A nanobody against the Fe-S cluster assembly protein HesB

The target is HesB from Bacilli, with the sequence: MNITNEAIDFMKDALVEEEIKSVRICTEAGCCGPTLGLIVAAPEATDDVKDFNGLTFAVANDAEAMAENVTLDVESTEDGVSLVLRGLQQTC

The starting nanobody, numbered sequentially along its chain, is: QVQLQESGGGLVQAGGSLRLSCAASGIISGLSRWAWYRQTPGKQRERIAIISSGNRTSYVDSVKGRFTISRDDAKNTMYLQMNSLIPEDTAVYYCNLIVSSSFTFQKFWGRGTQVTVSS

All structures and binding effects here are computed predictions, not experimental measurements.

The first variant carries F108Y in the binder's CDR3, where the phenylalanine only grazes target D79. Predicted binding is preserved. The tyrosine stays just as peripheral, so its hydroxyl seems to add little, and binder L31 loses contact with target E18. The starting design remains the template, the best design so far, which changes only when a variant surpasses it.

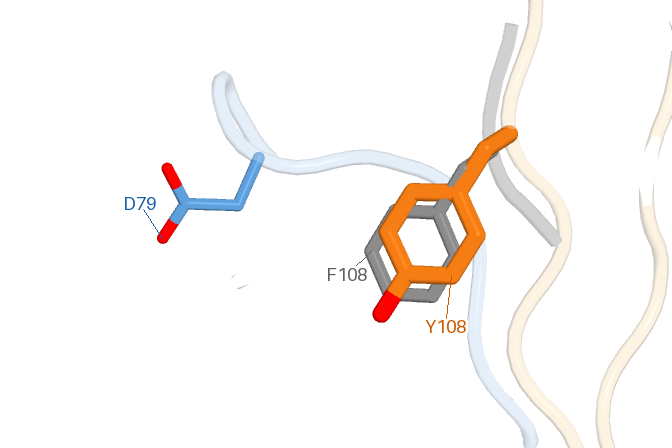
F108Y beside target D79, with the old side chain gray, the new one orange and target residues blue. Each close-up shows one of several predicted models, with close polar atoms joined by dashes; the discussion ignores those that don't recur across predictions.

S58R replaces a CDR2 serine that lies against target E17 and hydrogen-bonds to it. Computed affinity stands level with that of the template. The arginine forms a salt bridge with the same glutamate, apparently trading one polar interaction for another of similar worth.

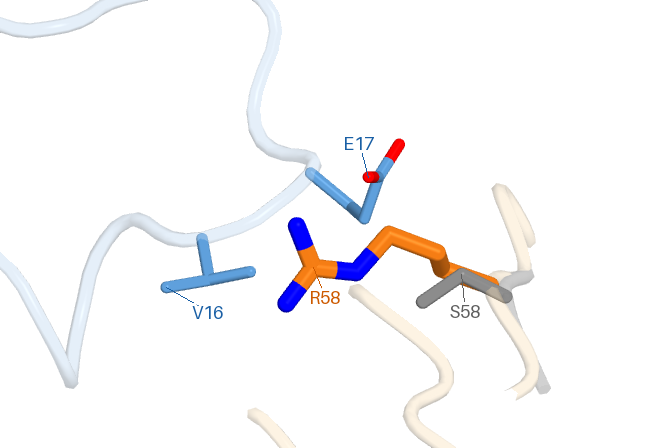
S58R with target V16 and E17.

S102Y enlarges a CDR3 serine in faint contact with target E28, G37 and L38. The variant is predicted to bind on par with the template. The tyrosine hydrogen-bonds to E28, rests against E28 and I39, and pairs its backbone with that of L38. Why these additions bring no advantage is unclear.

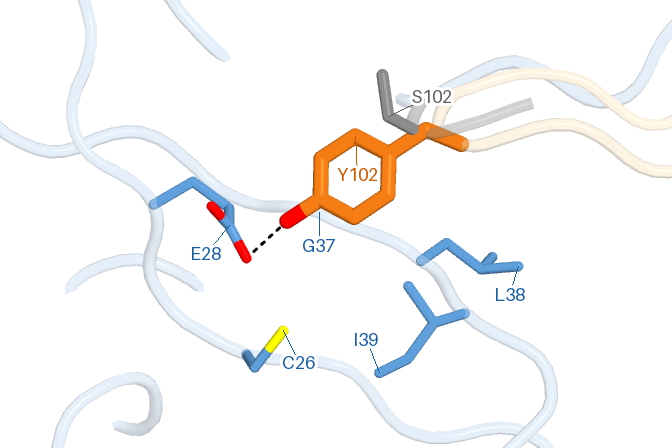
S102Y among target C26, E28, G37, L38 and I39.

I98L alters a CDR3 isoleucine seated against F10, D13 and A14 of a target helix. Modelled binding is greatly impaired. Leucine retains only A14, while binder L31 loses target E18 and binder T104 loses its hydrogen bond to target L83. Since the two side chains are isomers, shape probably matters here beyond hydrophobicity.

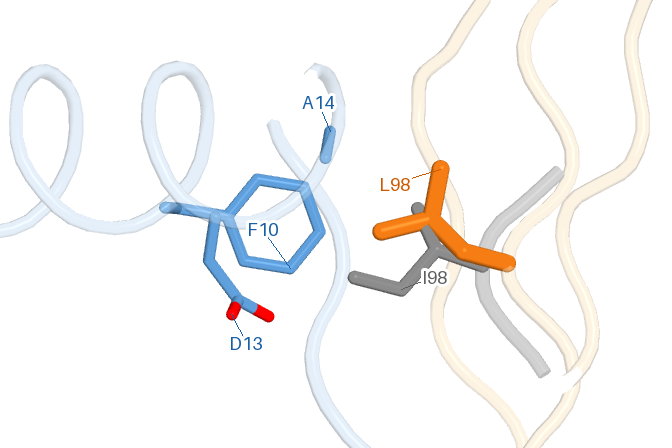
I98L with target F10, D13 and A14.

F108W puts a larger ring at the CDR3 position that brushes target D79. Predicted affinity stands level with the template's. Tryptophan only skims D79 and G80, suggesting that little surface is available for it to cover. The contact of binder L31 with target E18 and the hydrogen bond from binder Q106 to target S82 both lapse.

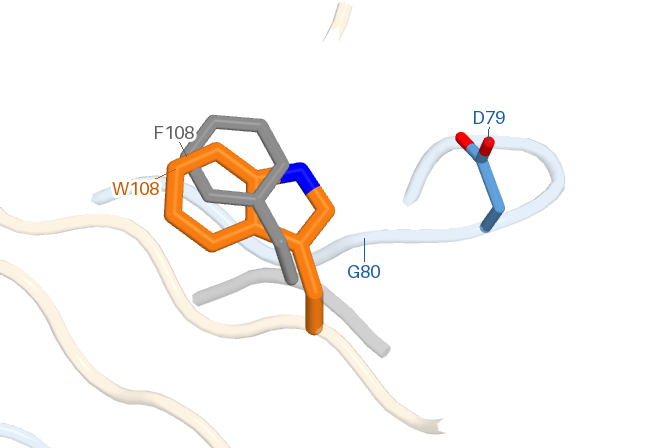
F108W near target D79 and G80.

F103H replaces a CDR3 phenylalanine that makes only glancing contact with target T35, L36 and L38. The prediction is a better binder than the template. Histidine hydrogen-bonds to target E28, although binder L31 again loses target E18 and binder Q106 its bond to target S82. A polar ring plausibly suits the neighboring carboxylate better than a loosely held hydrophobic one. This variant becomes the template.

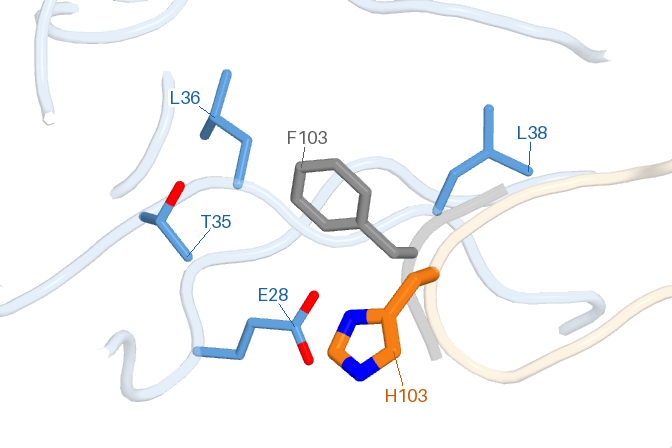
F103H with target E28, T35, L36 and L38.

Q106T shortens a CDR3 glutamine that now lightly touches target F10, V81 and S82. Binding is preserved in the prediction. Threonine hydrogen-bonds to S82, and binder L31 regains target E18 while binder F105 loses target V23. These small shifts appear to yield no net benefit.

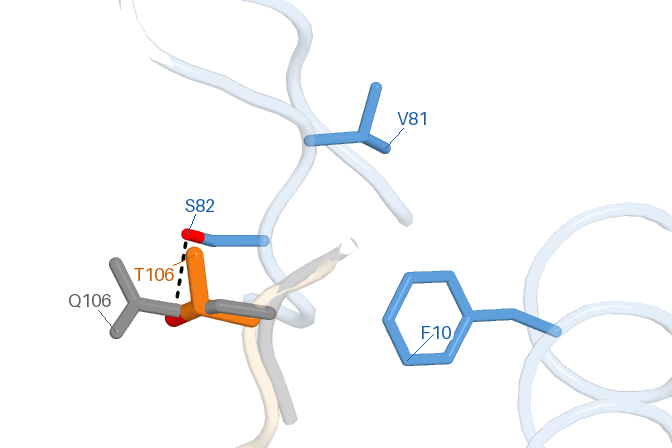
Q106T beside target F10, V81 and S82.

I98T places a small polar residue where the CDR3 isoleucine meets target F10, D13 and A14. Computed affinity falls far below that of the template. Threonine keeps only A14, and new contacts elsewhere, including hydrogen bonds from binder S53 to target E18 and binder S102 to target E28, do not compensate. Leucine preserves isoleucine's bulk and threonine its branching near the backbone, but this site seems to need both.

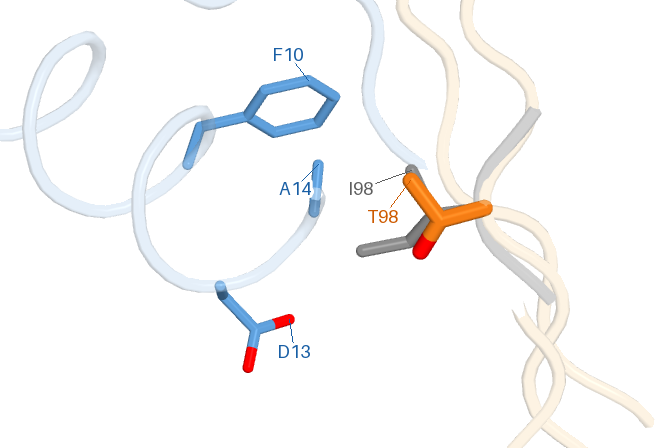
I98T with target F10, D13 and A14.

R33N removes a CDR1 arginine that lies against target D13, forms a salt bridge with it and hydrogen-bonds to its backbone. The variant is expected to be a far poorer binder. Asparagine bonds to the backbone of target D13 and V16 but is short and neutral, so the missing charge pair is the likely cost.

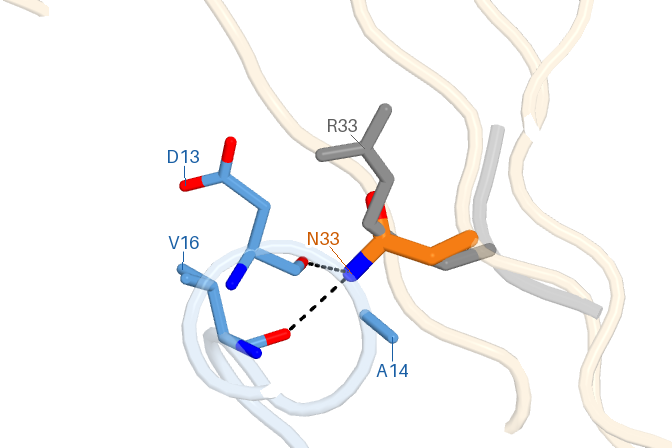
R33N near target D13, A14 and V16.

V99A trims a CDR3 valine that has no persistent contact with the target. Predicted binding is improved. Alanine has none either, but binder H103 now meets target T35 and pairs its backbone with target L38, and binder L31 regains target E18. Meanwhile binder Q1 loses target D79, and binder F105 loses target A14 and V23. The effect is presumably indirect, with the smaller residue letting the loop settle differently. V99A joins F103H in the template.

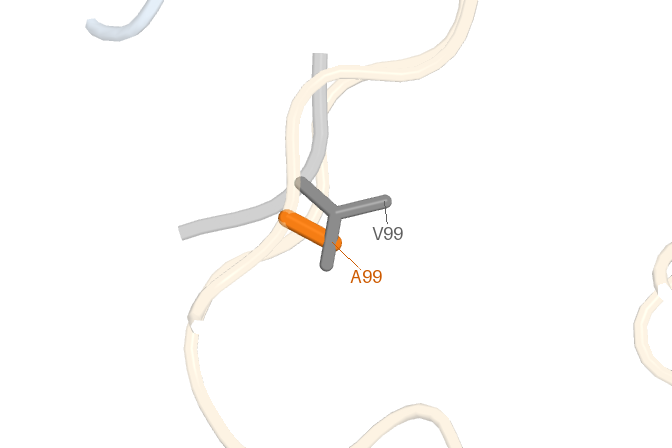
V99A, with no target residue near enough to be drawn.

K107V replaces a CDR3 lysine that leans on target F10, forms a salt bridge with D13 and shares a backbone hydrogen bond with V81. Modelled affinity stands far below the template's. Valine keeps the backbone bond and touches F10 and V81, but the salt bridge is gone, and binder R33, I98 and H103 each lose some packing. As at binder position 33, a positive charge near target D13 appears important.

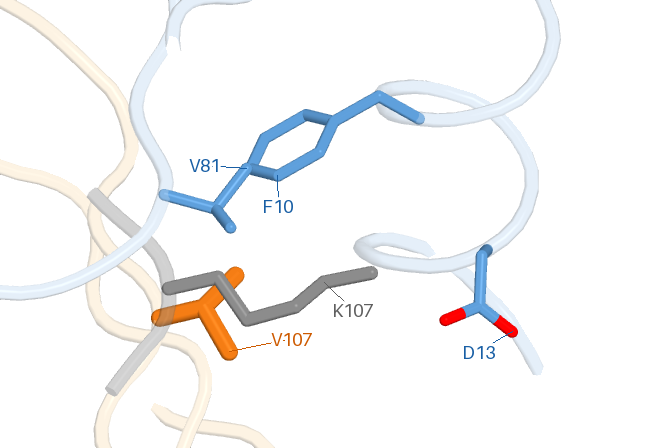
K107V with target F10, D13 and V81.

I50T changes a CDR2 isoleucine resting on target V16. The variant is predicted to bind about as well as the template. Threonine still reaches V16, which suggests that this contact does not require the larger hydrophobic group.

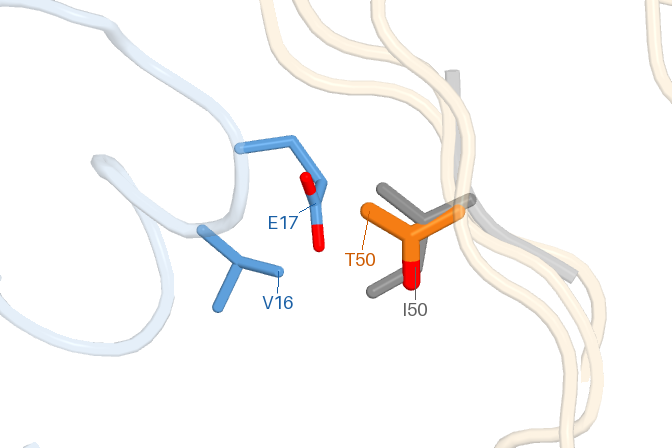
I50T beside target V16 and E17.

T104Y replaces a CDR3 threonine that hydrogen-bonds to the backbone of target L83 and nestles against L83 and L85. Computed binding is severely impaired. Tyrosine keeps only the packing with L83, and binder H103 loses both target T35 and its backbone bond to target L38. The bulky ring probably disturbs the loop's fit along the target strands.

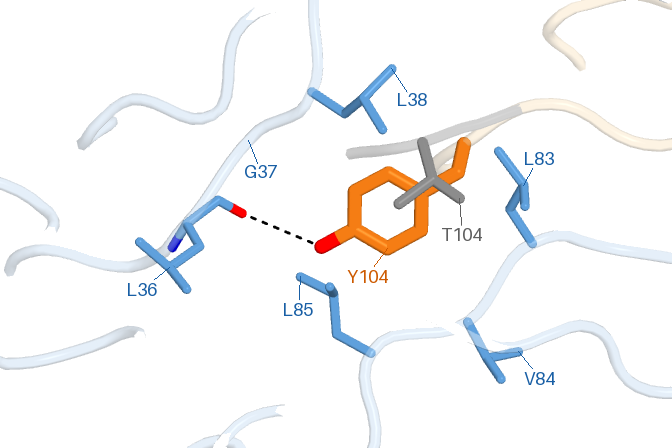
T104Y among target L36, G37, L38, L83, V84 and L85.

S58R is now made in the template carrying F103H and V99A, where the CDR2 serine still touches and hydrogen-bonds to target E17. Predicted affinity stands level with the template's. A salt bridge again takes the place of the hydrogen bond, perhaps gaining no more than it costs to desolvate and order a long side chain.

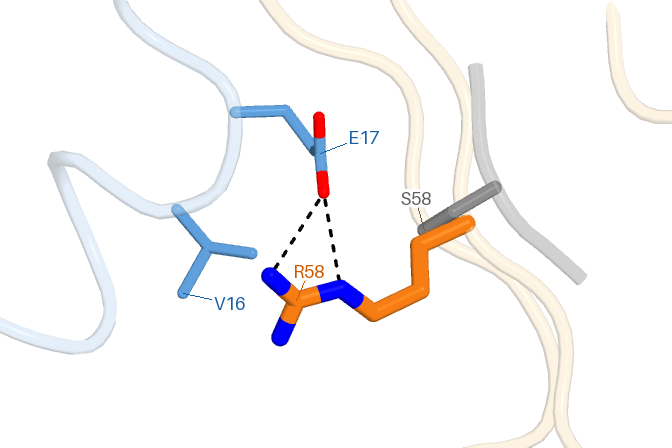
S58R with target V16 and E17.

Q106A cuts back the CDR3 glutamine, which in this template lies against target S82 and hydrogen-bonds to it. The expected result is a binder on par with the template. Alanine touches S82 without the bond, which therefore seems dispensable. Elsewhere binder S53 gains a hydrogen bond to target E18, while binder R33 and F105 lose a little packing.

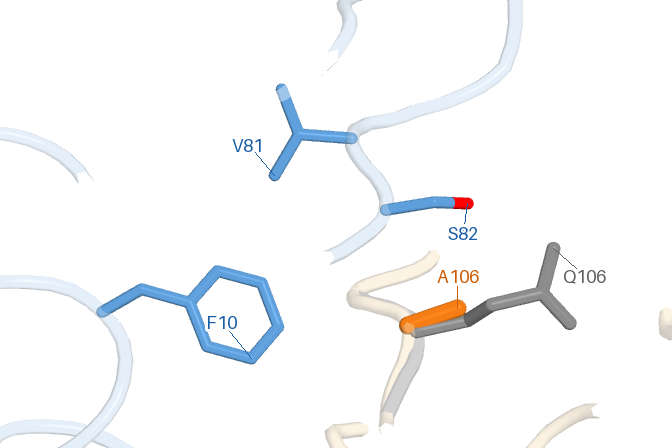
Q106A near target F10, V81 and S82.

S52E replaces a CDR2 serine that sits against target E17 and E18 and hydrogen-bonds to the E17 backbone. Binding is greatly impaired in the model. Glutamate keeps these contacts but brings its negative charge close to E18. Repulsion is a likely cause, possibly together with the added bulk.

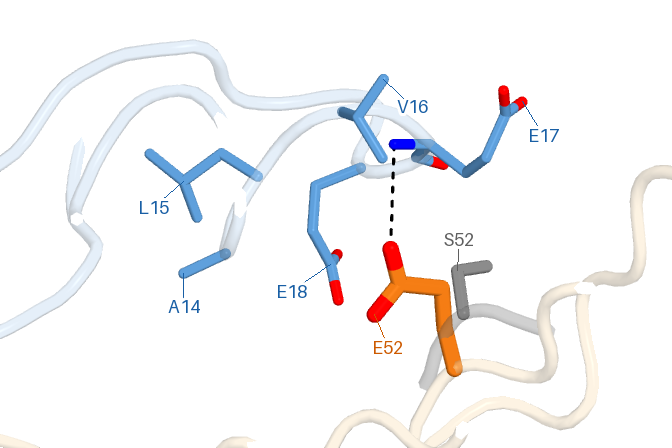
S52E beside target A14, L15, V16, E17 and E18.

R33N is made again in the current template, whose CDR1 arginine holds target D13 through packing, a salt bridge and a hydrogen bond to its backbone. Computed affinity stands far below the template's. Asparagine now bonds to the backbone of target A14, and binder H103 and T104 lose some packing while binder Q1 regains target D79. In neither setting does a neutral hydrogen bond appear to substitute for the charge.

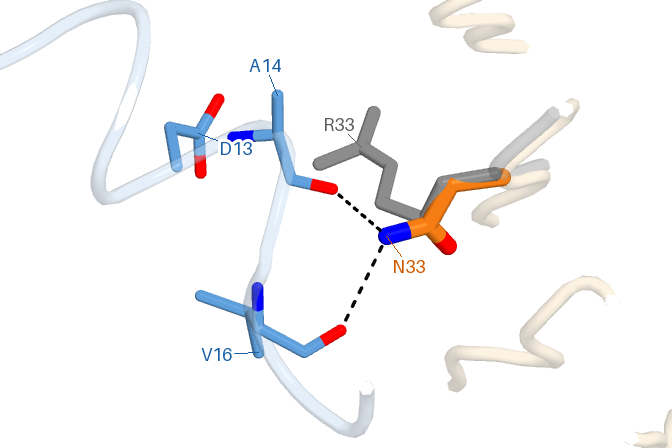
R33N with target D13, A14 and V16.

L31F enlarges a CDR1 leucine that contacts target E18 and V40. The variant is predicted to be a better binder than the template. Phenylalanine keeps both contacts and extends to A14 and L15 on the target helix, while the backbone of binder G54 gains a hydrogen bond to target E18. The ring probably covers a hydrophobic patch that leucine only partly reaches. L31F is carried into the template.

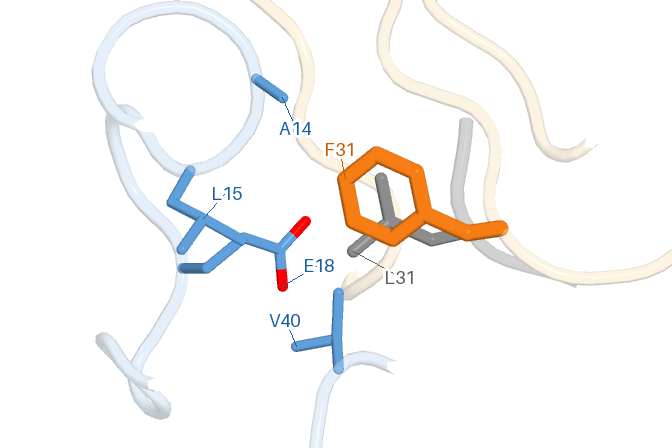
L31F among target A14, L15, E18 and V40.

S52K brings a positive charge to the CDR2 position where serine lies against target E17 and E18. Predicted binding is impaired. Lysine touches both glutamates and bonds to the E17 backbone, but forms no salt bridge. Binder R56 gains one with target E18, yet binder F31 and S53 lose their contacts with that residue, and binder R33 loses target A14. With long side chains of either charge disfavored, crowding is a plausible explanation.

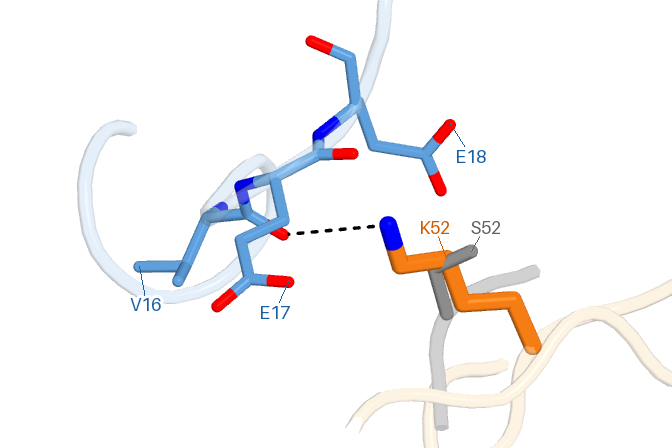
S52K with target V16, E17 and E18.

The best design overall combines L31F, V99A and F103H. It is predicted to bind far better than the starting nanobody, and its interface is modelled with confidence. Its sequence is: QVQLQESGGGLVQAGGSLRLSCAASGIISGFSRWAWYRQTPGKQRERIAIISSGNRTSYVDSVKGRFTISRDDAKNTMYLQMNSLIPEDTAVYYCNLIASSSHTFQKFWGRGTQVTVSS

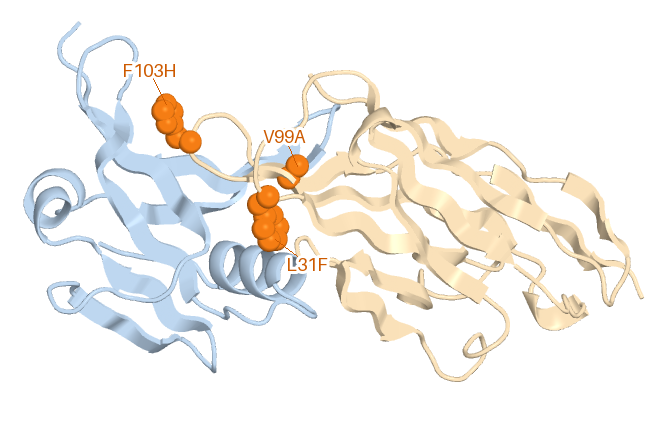
The final complex, with the target pale blue, the binder pale orange and the side chains that differ from the start as orange spheres.

The predictions favor a binder that meets the target helix with both charge and shape. Binder R33, R47 and K107 form salt bridges with target D13, and the neutral replacements tried at 33 and 107 are very costly. Isoleucine at binder position 98 spans target F10, D13 and A14 as neither leucine nor threonine does, and an aromatic ring at 31 covers target A14, L15 and V40.

Along the target strands, the predictions favor a CDR3 that pairs its backbone with target L38, V81 and L83, with a small residue at binder position 99, a hydrogen-bonding histidine at 103 and a compact threonine at 104. Binder F105 sits in a broad hydrophobic site, although no variant tests it. Binder positions 50, 58, 102, 106 and 108 tolerate the replacements tried without gain, even where contacts are added. The changes to avoid are loss of positive charge near target D13, reshaping of binder I98, a bulky ring at 104 and long charged side chains at 52, especially an acidic one beside target E18.